A lone tyrosine, set on a helix, is the only aromatic residue in the site we are looking at. The rest is largely aliphatic or charged side chains, spread over helices and loops. Our target is a helix-turn-helix transcriptional regulator from Carnobacterium, and our binder is a nanobody of 118 residues.

Here is the target: MIESFAEKVERRLSDKGMTNYFLAKKLGISPSYLSEILNGKKLAIEQRVKIAEYLEFKLEIADVRKPLNVKGKEVAR

And here is the starting nanobody: QVQLQESGGGLVQAGGSLRLSCAASGYISGISSAGWYRQAPGKEREFVAAIISSDRTFYADSVKGRFTISRDNAKNTVYLQMNSLKPEDTAVYYCAAVLPSSPEKDYWGQGTQVTVSS

A model of the two together, with the target as the first chain:
């Protein structure tokens, strides 16, 4: 029901005819870092704000809710 | 090697206040962005507050108006002022930060326990 941050980004990129690679270059970040942001592996709050502003969608609290550890595992326990 | 260390947690009565600190150690020249997250037993870790390089701040609805995030880059420290505490604020509080020297790396603290008794 609620669209994830990554789903919002992918939808907006499709609407604008842009690739993830182009977005990464525009933001001045590596494509792999952008991938980690979209997969929820990085906190990257500042980049999430910049992405939402560039792609013209509202950043919701759910878009910054889950931290992940550096190795892509959820912190469980 | 850079490490984050939380302090200021503890036991407090409902209606009370606590101030959490998150200090970054090592050779760094400030914190570019930071956030506070919390996790209660049996629940997922949830967002509490964040501050970014422009000093723009974000708060979860459950804490807005009661909690204030701030930073002091001269001390490489991020704060969370928690007022009007409620038993439901009871959790382990974690800080997270991004540093200018490693802009694509997230740093996490070990967590500090906050317990609010009724």
């Amino acid at each position: 029901m609620i669209e994830s941050f990554a789903e919002k980004v992918e939808r907006r990129l499709s609407d604008k005819g842009m690739t993830n690679y182009f977005l990464a270059k525009k933001l001045g970040i590596s494509p792999s870092y952008l991938s980690e942001i979209l997969n929820g592996k990085k906190l990257a709050i500042e980049q999430r704000v910049k992405i939402a502003e560039y792609l013209e969608f509202k950043l919701e609290i759910a878009d910054v809710r889950k931290p992940l550890n550096v190795k892509g595992k959820e912190v469980a326990r | 090697q850079v490490q984050l260390q939380e302090s200021g947690g503890g036991l407090v009565q409902a209606g009370g206040s606590l101030r959490l600190s998150c200090a970054a150690s090592g050779y760094i020249s400030g914190i570019s962005s930071a956030g506070w997250y919390r996790q209660a037993p049996g629940k997922e870790r949830e967002f509490v507050a964040a501050i970014i390089s422009s000093d723009r701040t974000f708060y979860a609805d459950s804490v807005k108006g009661r909690f204030t995030i701030s930073r002091d880059n001269a001390k490489n420290t991020v704060y969370l002022q928690m007022n009007s505490l409620k038993p439901e604020d009871t959790a382990v509080y974690y800080c997270a930060a991004v540093l200018p020297s490693s802009p694509e790396k997230d740093y996490w603290g070990q967590g500090t326990q906050v317990t609010v008794s009724s």

Every structure is modelled, and the effect of each substitution is inferred from the predicted interface, with nothing measured. Residues are numbered sequentially along each chain, without an antibody scheme. Each variant is built on, and compared with, the best design so far, which we call the parent sequence.

## Position 53

We begin in CDR2 with threonine in place of Ser53, and computed binding hardly moves. Neither nanobody settles into a reliable position on the target, so we have no contacts to interpret. We keep serine.

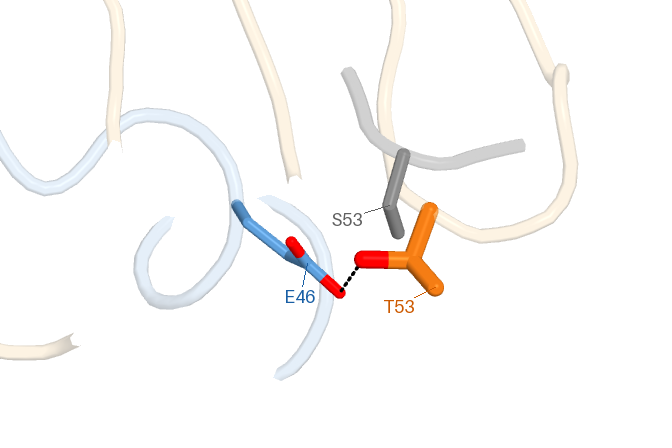
Threonine in place of Ser53 near target Glu46, with the old side chain gray, the new one orange and the target blue. Throughout, dashed lines are the polar contacts of just the one model drawn; the text goes by what most predictions agree on, which may be fewer bonds.

## Position 50

Tyrosine in place of Ala50, also in CDR2, gives a far better predicted binder. The nanobody now has a well-defined placement, with Tyr50 resting against Ile45 on a target helix. Presumably the ring reaches a hydrophobic surface that alanine's methyl group cannot. This variant becomes the parent sequence.

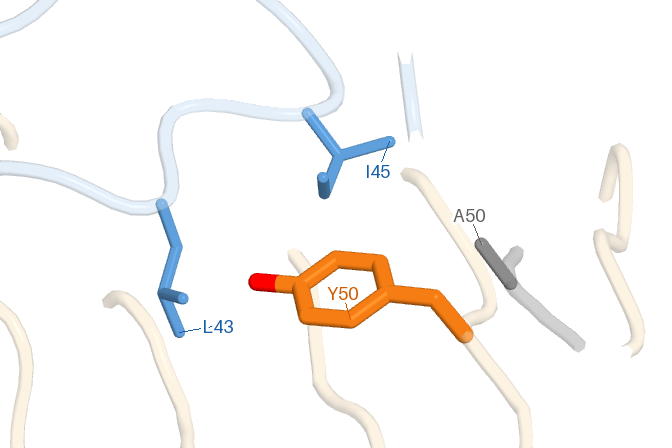
Tyrosine in place of Ala50, beside target Leu43 and Ile45.

## Back to position 53

With histidine in place of Ser53, computed binding goes down sharply. In the parent sequence, serine hydrogen-bonds to target Glu46 through both backbone and side chain, whereas histidine merely leans on that glutamate. The ring may be too bulky for the close approach those bonds require.

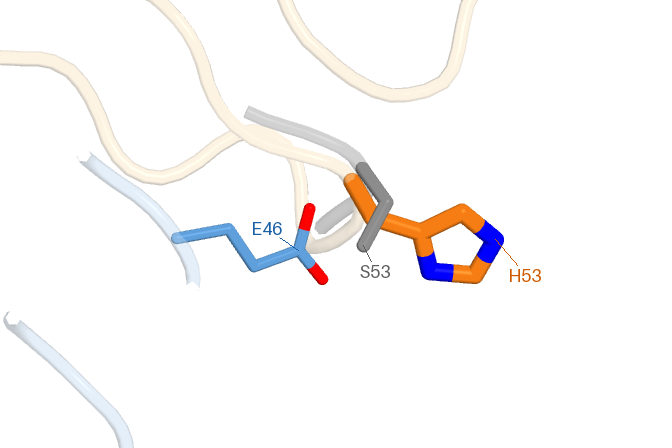
Histidine in place of Ser53, next to target Glu46.

## Positions 50 and 59

Now take phenylalanine in place of Tyr50 and glutamine in place of Tyr59, both in CDR2. The pair is predicted to be very harmful. Yet Phe50 still meets target Ile45 and adds Leu43, while position 59 only grazes target Ile61 either way. Binder Ile52, Phe58 and Asp106 even gain packing. The contacts do not explain this loss.

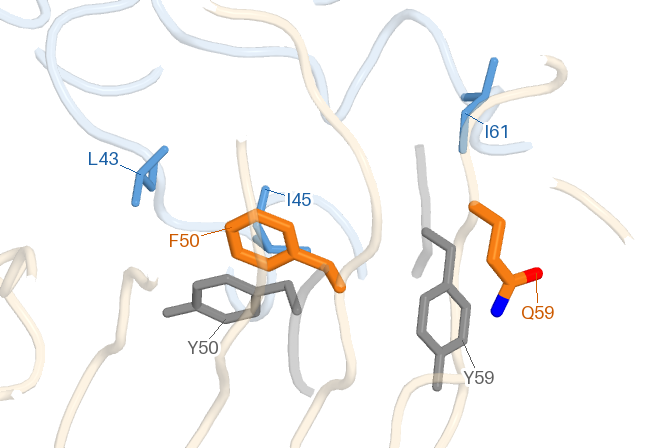
Phenylalanine in place of Tyr50 and glutamine in place of Tyr59, with target Leu43, Ile45 and Ile61.

## Position 103

Over in CDR3, arginine in place of Pro103 is predicted to be harmless, though no real help. Proline brushes the site's tyrosine, Tyr33, while arginine hydrogen-bonds to it using the backbone, and binder Ile52 picks up target Val49. So added contacts need not add up to a gain. The parent sequence keeps proline.

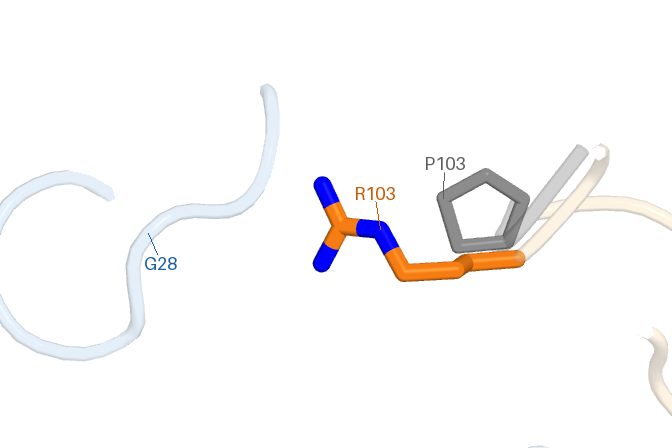
Arginine in place of Pro103, near target Gly28.

## Position 102

Next door, we put aspartate in place of Ser102, and computed binding goes up. Neither residue holds a consistent contact with the target, so the reason is unclear. The negative charge might suit the site's lysines from a distance, or it might influence the shape of CDR3. We carry Asp102 forward alongside Tyr50.

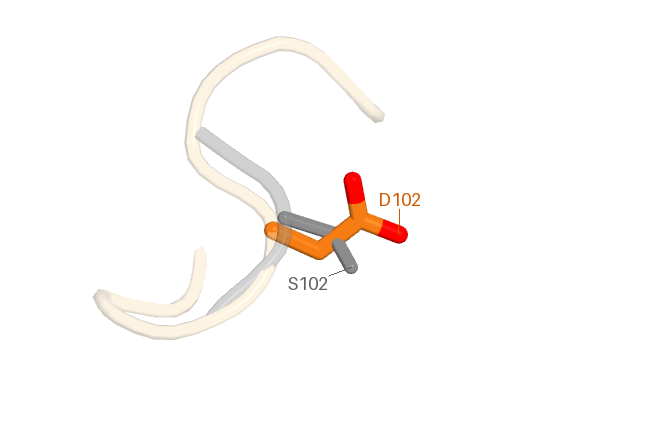
Aspartate in place of Ser102, with no target residue near enough to show.

## Position 33

Glutamine in place of the binder's Ser33, in CDR1, makes a poorer predicted binder. Serine scarcely reaches target Glu46. Glutamine lies against it and hydrogen-bonds to its backbone and to target Gln47. Those contacts look favorable and leave the drop unexplained, though confining a long polar side chain may cost more than it returns.

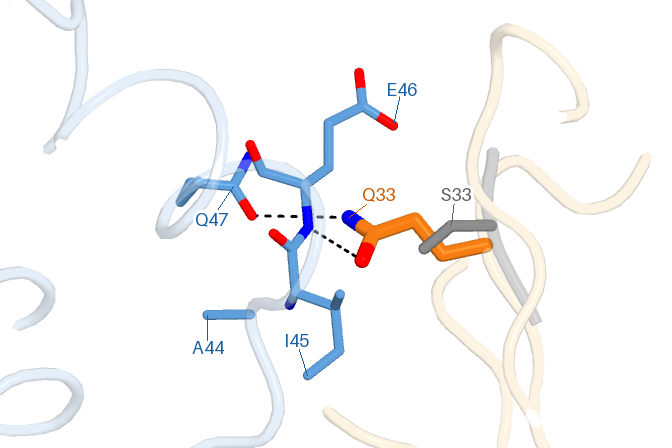
Glutamine in place of Ser33, alongside target Ala44, Ile45, Glu46 and Gln47.

## Back to position 50

What about arginine in place of Tyr50? Computed binding goes down steeply. The tyrosine's packing against target Ile45 is gone, and the nanobody has no dependable placement. A flexible, charged side chain is probably a poor partner for that isoleucine.

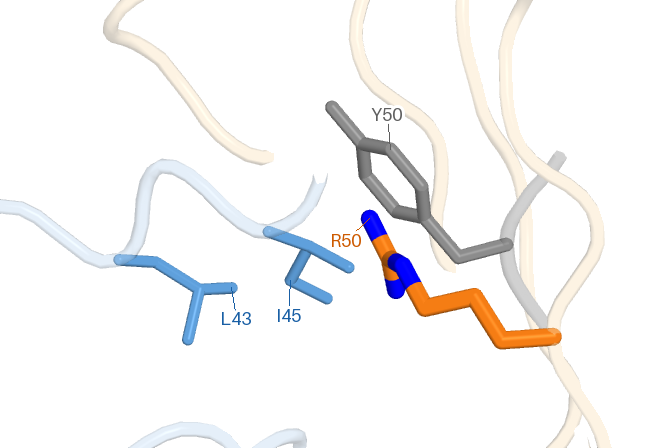
Arginine in place of Tyr50, with target Leu43 and Ile45.

## Positions 52 and 104

Leucine in place of Ile52 in CDR2, together with serine in place of Glu104 in CDR3, is predicted to be very harmful. In the parent sequence, Ile52 sits against target Ile45 and Glu46. Glu104 hydrogen-bonds to the side chain and backbone of target Ser30, lies against target Tyr33, and bonds through its own backbone to target Lys42. The variant cannot be placed reliably, and this pair alone does not tell us which substitution is responsible.

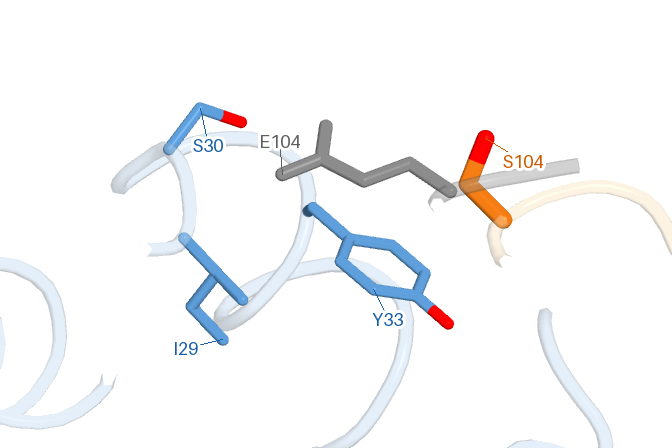
Serine in place of Glu104, near target Ile29, Ser30 and Tyr33.

## Positions 58 and 106

With leucine in place of Phe58 in CDR2 and lysine in place of Asp106 in CDR3, we get a far poorer predicted binder, with no settled position on the target. In the parent sequence, Phe58 covers a hydrophobic patch of target Ile45, Val49, Ile61 and Val64. Asp106 nestles against target Lys42 and Leu43 and hydrogen-bonds to the Leu43 backbone. Losing the ring could hurt, and so could bringing a positive charge up to Lys42.

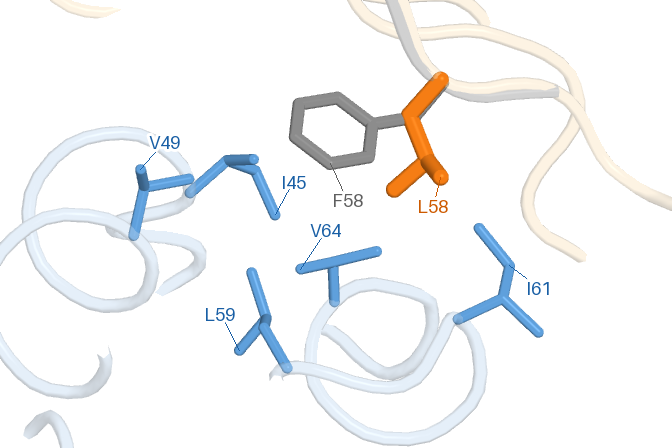
Leucine in place of Phe58, overlaid on the parent sequence's pose, with target Ile45, Val49, Leu59, Ile61 and Val64.

## Back to positions 50 and 59

Here we combine phenylalanine in place of Tyr50 with leucine in place of Tyr59, and computed binding goes down. Position 50 still rests on target Ile45 and position 59 still skims target Ile61, so the contacts offer no explanation. Both variants with Phe50 fare worse than their parent sequences, but both also replace Tyr59, so we cannot single out the missing hydroxyl at 50.

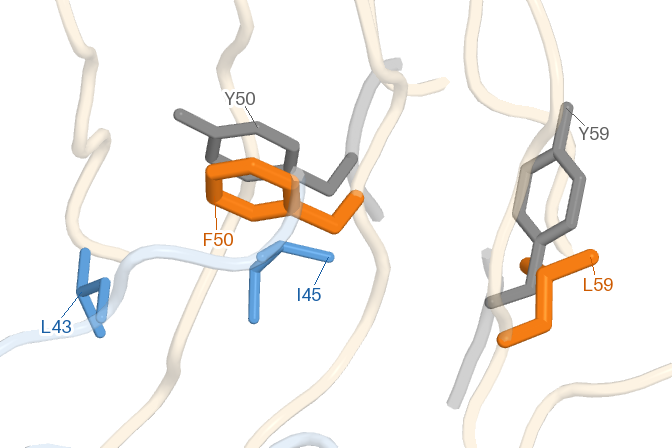
Phenylalanine in place of Tyr50 and leucine in place of Tyr59, with target Leu43 and Ile45.

## Position 58

Leucine in place of Phe58, this time alone, is predicted to be very harmful. Leucine only grazes target Ile45 and Val49 and no longer reaches Ile61 or Val64, and binder Ile52 loses its packing on Ile45. Binder Tyr37 and Phe47 gain contact with target Val64, and binder Arg56 forms a salt bridge to target Glu53, but these do not compensate. The patch appears to need a broader side chain than leucine.

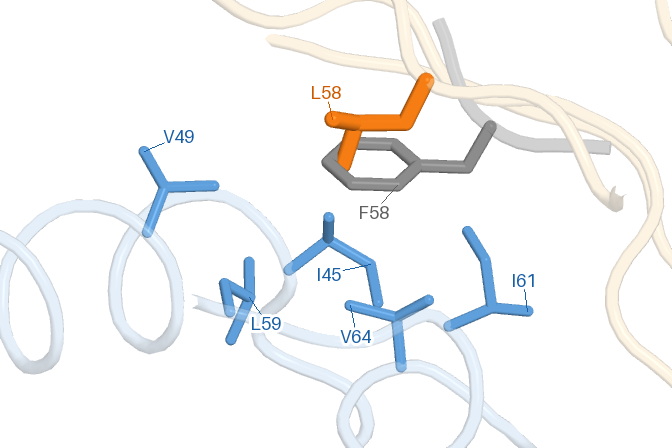
Leucine in place of Phe58, facing target Ile45, Val49, Leu59, Ile61 and Val64.

## Positions 50 and 52

Tryptophan in place of Tyr50, with arginine in place of Ile52, yields a much poorer predicted binder. Both original residues press on target Ile45, and without them the nanobody's placement becomes uncertain. Extra bulk, a charge beside a hydrophobic surface, or both could be the cause.

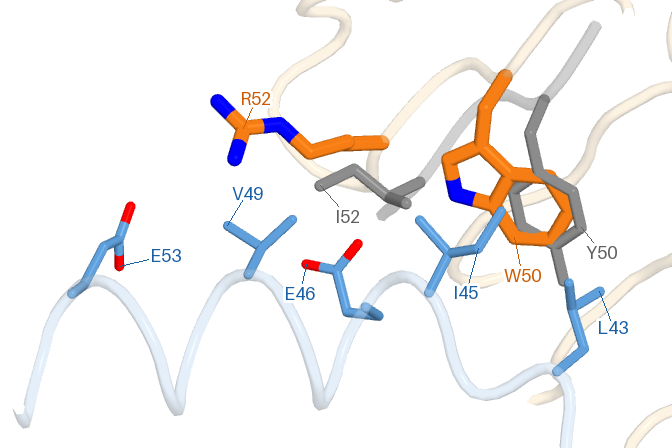
Tryptophan in place of Tyr50 and arginine in place of Ile52, with target Leu43, Ile45, Glu46, Val49 and Glu53.

## Position 104

When we put glycine in place of Glu104, computed binding goes down a long way. No side chain remains to engage target Ser30 and Tyr33, and no clear binding arrangement emerges. That lost side chain is a likely cause, although glycine may also loosen CDR3.

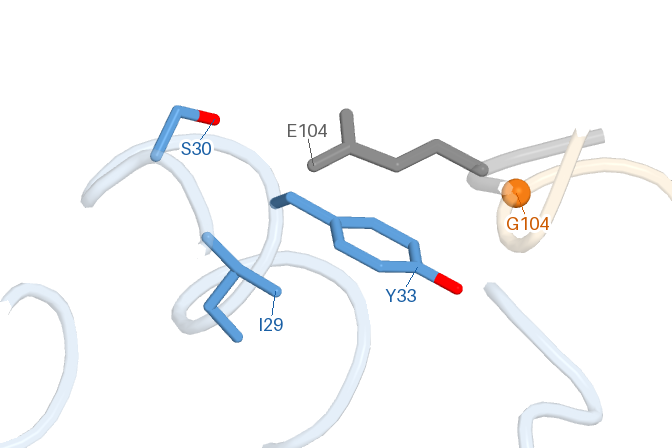
Glycine in place of Glu104, beside target Ile29, Ser30 and Tyr33.

## Staying at position 104

Serine in place of Glu104, on its own, is predicted to be very harmful, again leaving no reliable placement. This substitution is therefore enough to account for the loss when paired with Leu52, whose own effect remains unknown. Since serine and glycine both do badly, glutamate's reach and carboxylate probably matter for engaging target Ser30 and Tyr33.

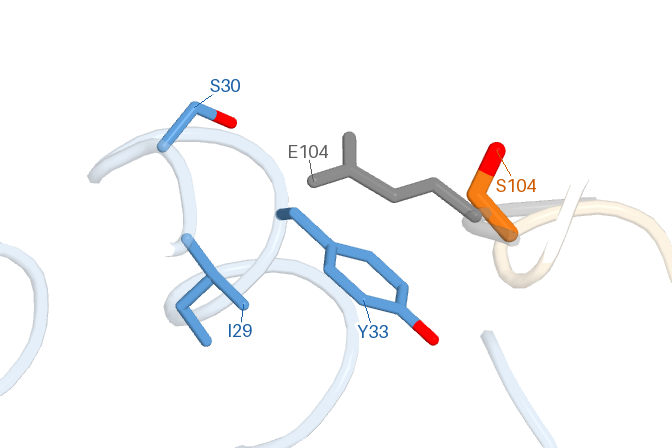
Serine in place of Glu104, shown with target Ile29, Ser30 and Tyr33.

## Positions 58 and 105

Tryptophan in place of Phe58, together with glutamate in place of Lys105 in CDR3, is predicted to be helpful. Tryptophan covers the same target patch of Ile45, Val49, Ile61 and Val64. Where Lys105 hardly meets target Lys42, Glu105 forms a salt bridge with it, turning like charges into opposite ones. The binder's framework Phe47 also gains packing on target Val64. Either substitution could supply the gain, and we keep both.

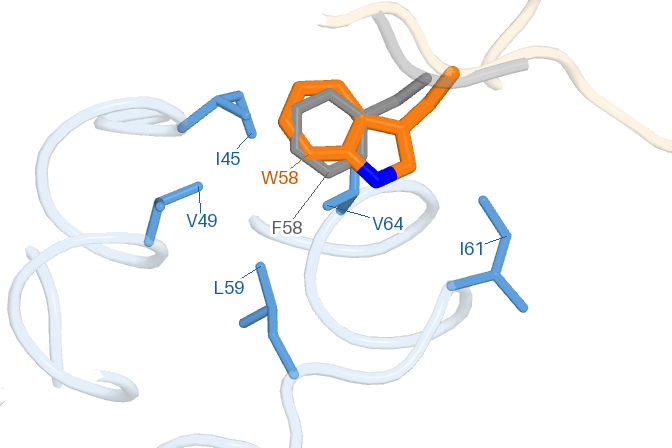
Tryptophan in place of Phe58, against target Ile45, Val49, Leu59, Ile61 and Val64.

## What this target wants

Our best design overall carries Tyr50, Trp58, Asp102 and Glu105. It is a far better predicted binder than the starting nanobody, with a confidently modelled interface.

Here is its sequence: QVQLQESGGGLVQAGGSLRLSCAASGYISGISSAGWYRQAPGKEREFVAYIISSDRTWYADSVKGRFTISRDNAKNTVYLQMNSLKPEDTAVYYCAAVLPSDPEEDYWGQGTQVTVSS

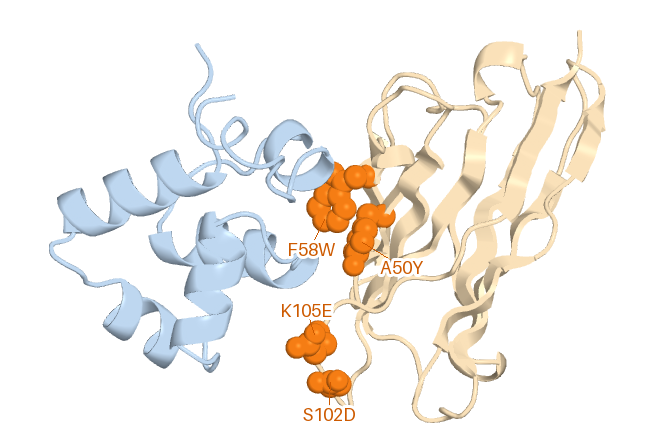
The whole final complex, with the target pale blue, the binder pale orange and the side chains that differ from the start as orange spheres.

The predictions favor a CDR2 that covers the hydrophobic surface around target Ile45. That means tyrosine at binder position 50, isoleucine retained at 52, and a large aromatic residue at 58, with a small serine at 53 to hydrogen-bond to target Glu46. The framework extends the packing, with Tyr37 and Trp108 on target Leu43 and Phe47 on target Val64 and Arg65, though no variant tests those positions.

In CDR3, the predictions favor acidic side chains: Glu104 for target Ser30 and Tyr33, Glu105 for target Lys42, Asp106 along target Lys42 and Leu43, and Asp102 without a steady partner.

They argue against shrinking binder positions 58 or 104, putting arginine at 50, histidine at 53 or glutamine at 33, and replacing Tyr50 and Tyr59 together. They also caution against choosing a variant just because it makes more contacts, since several here gain contacts while computed binding stays level or goes down.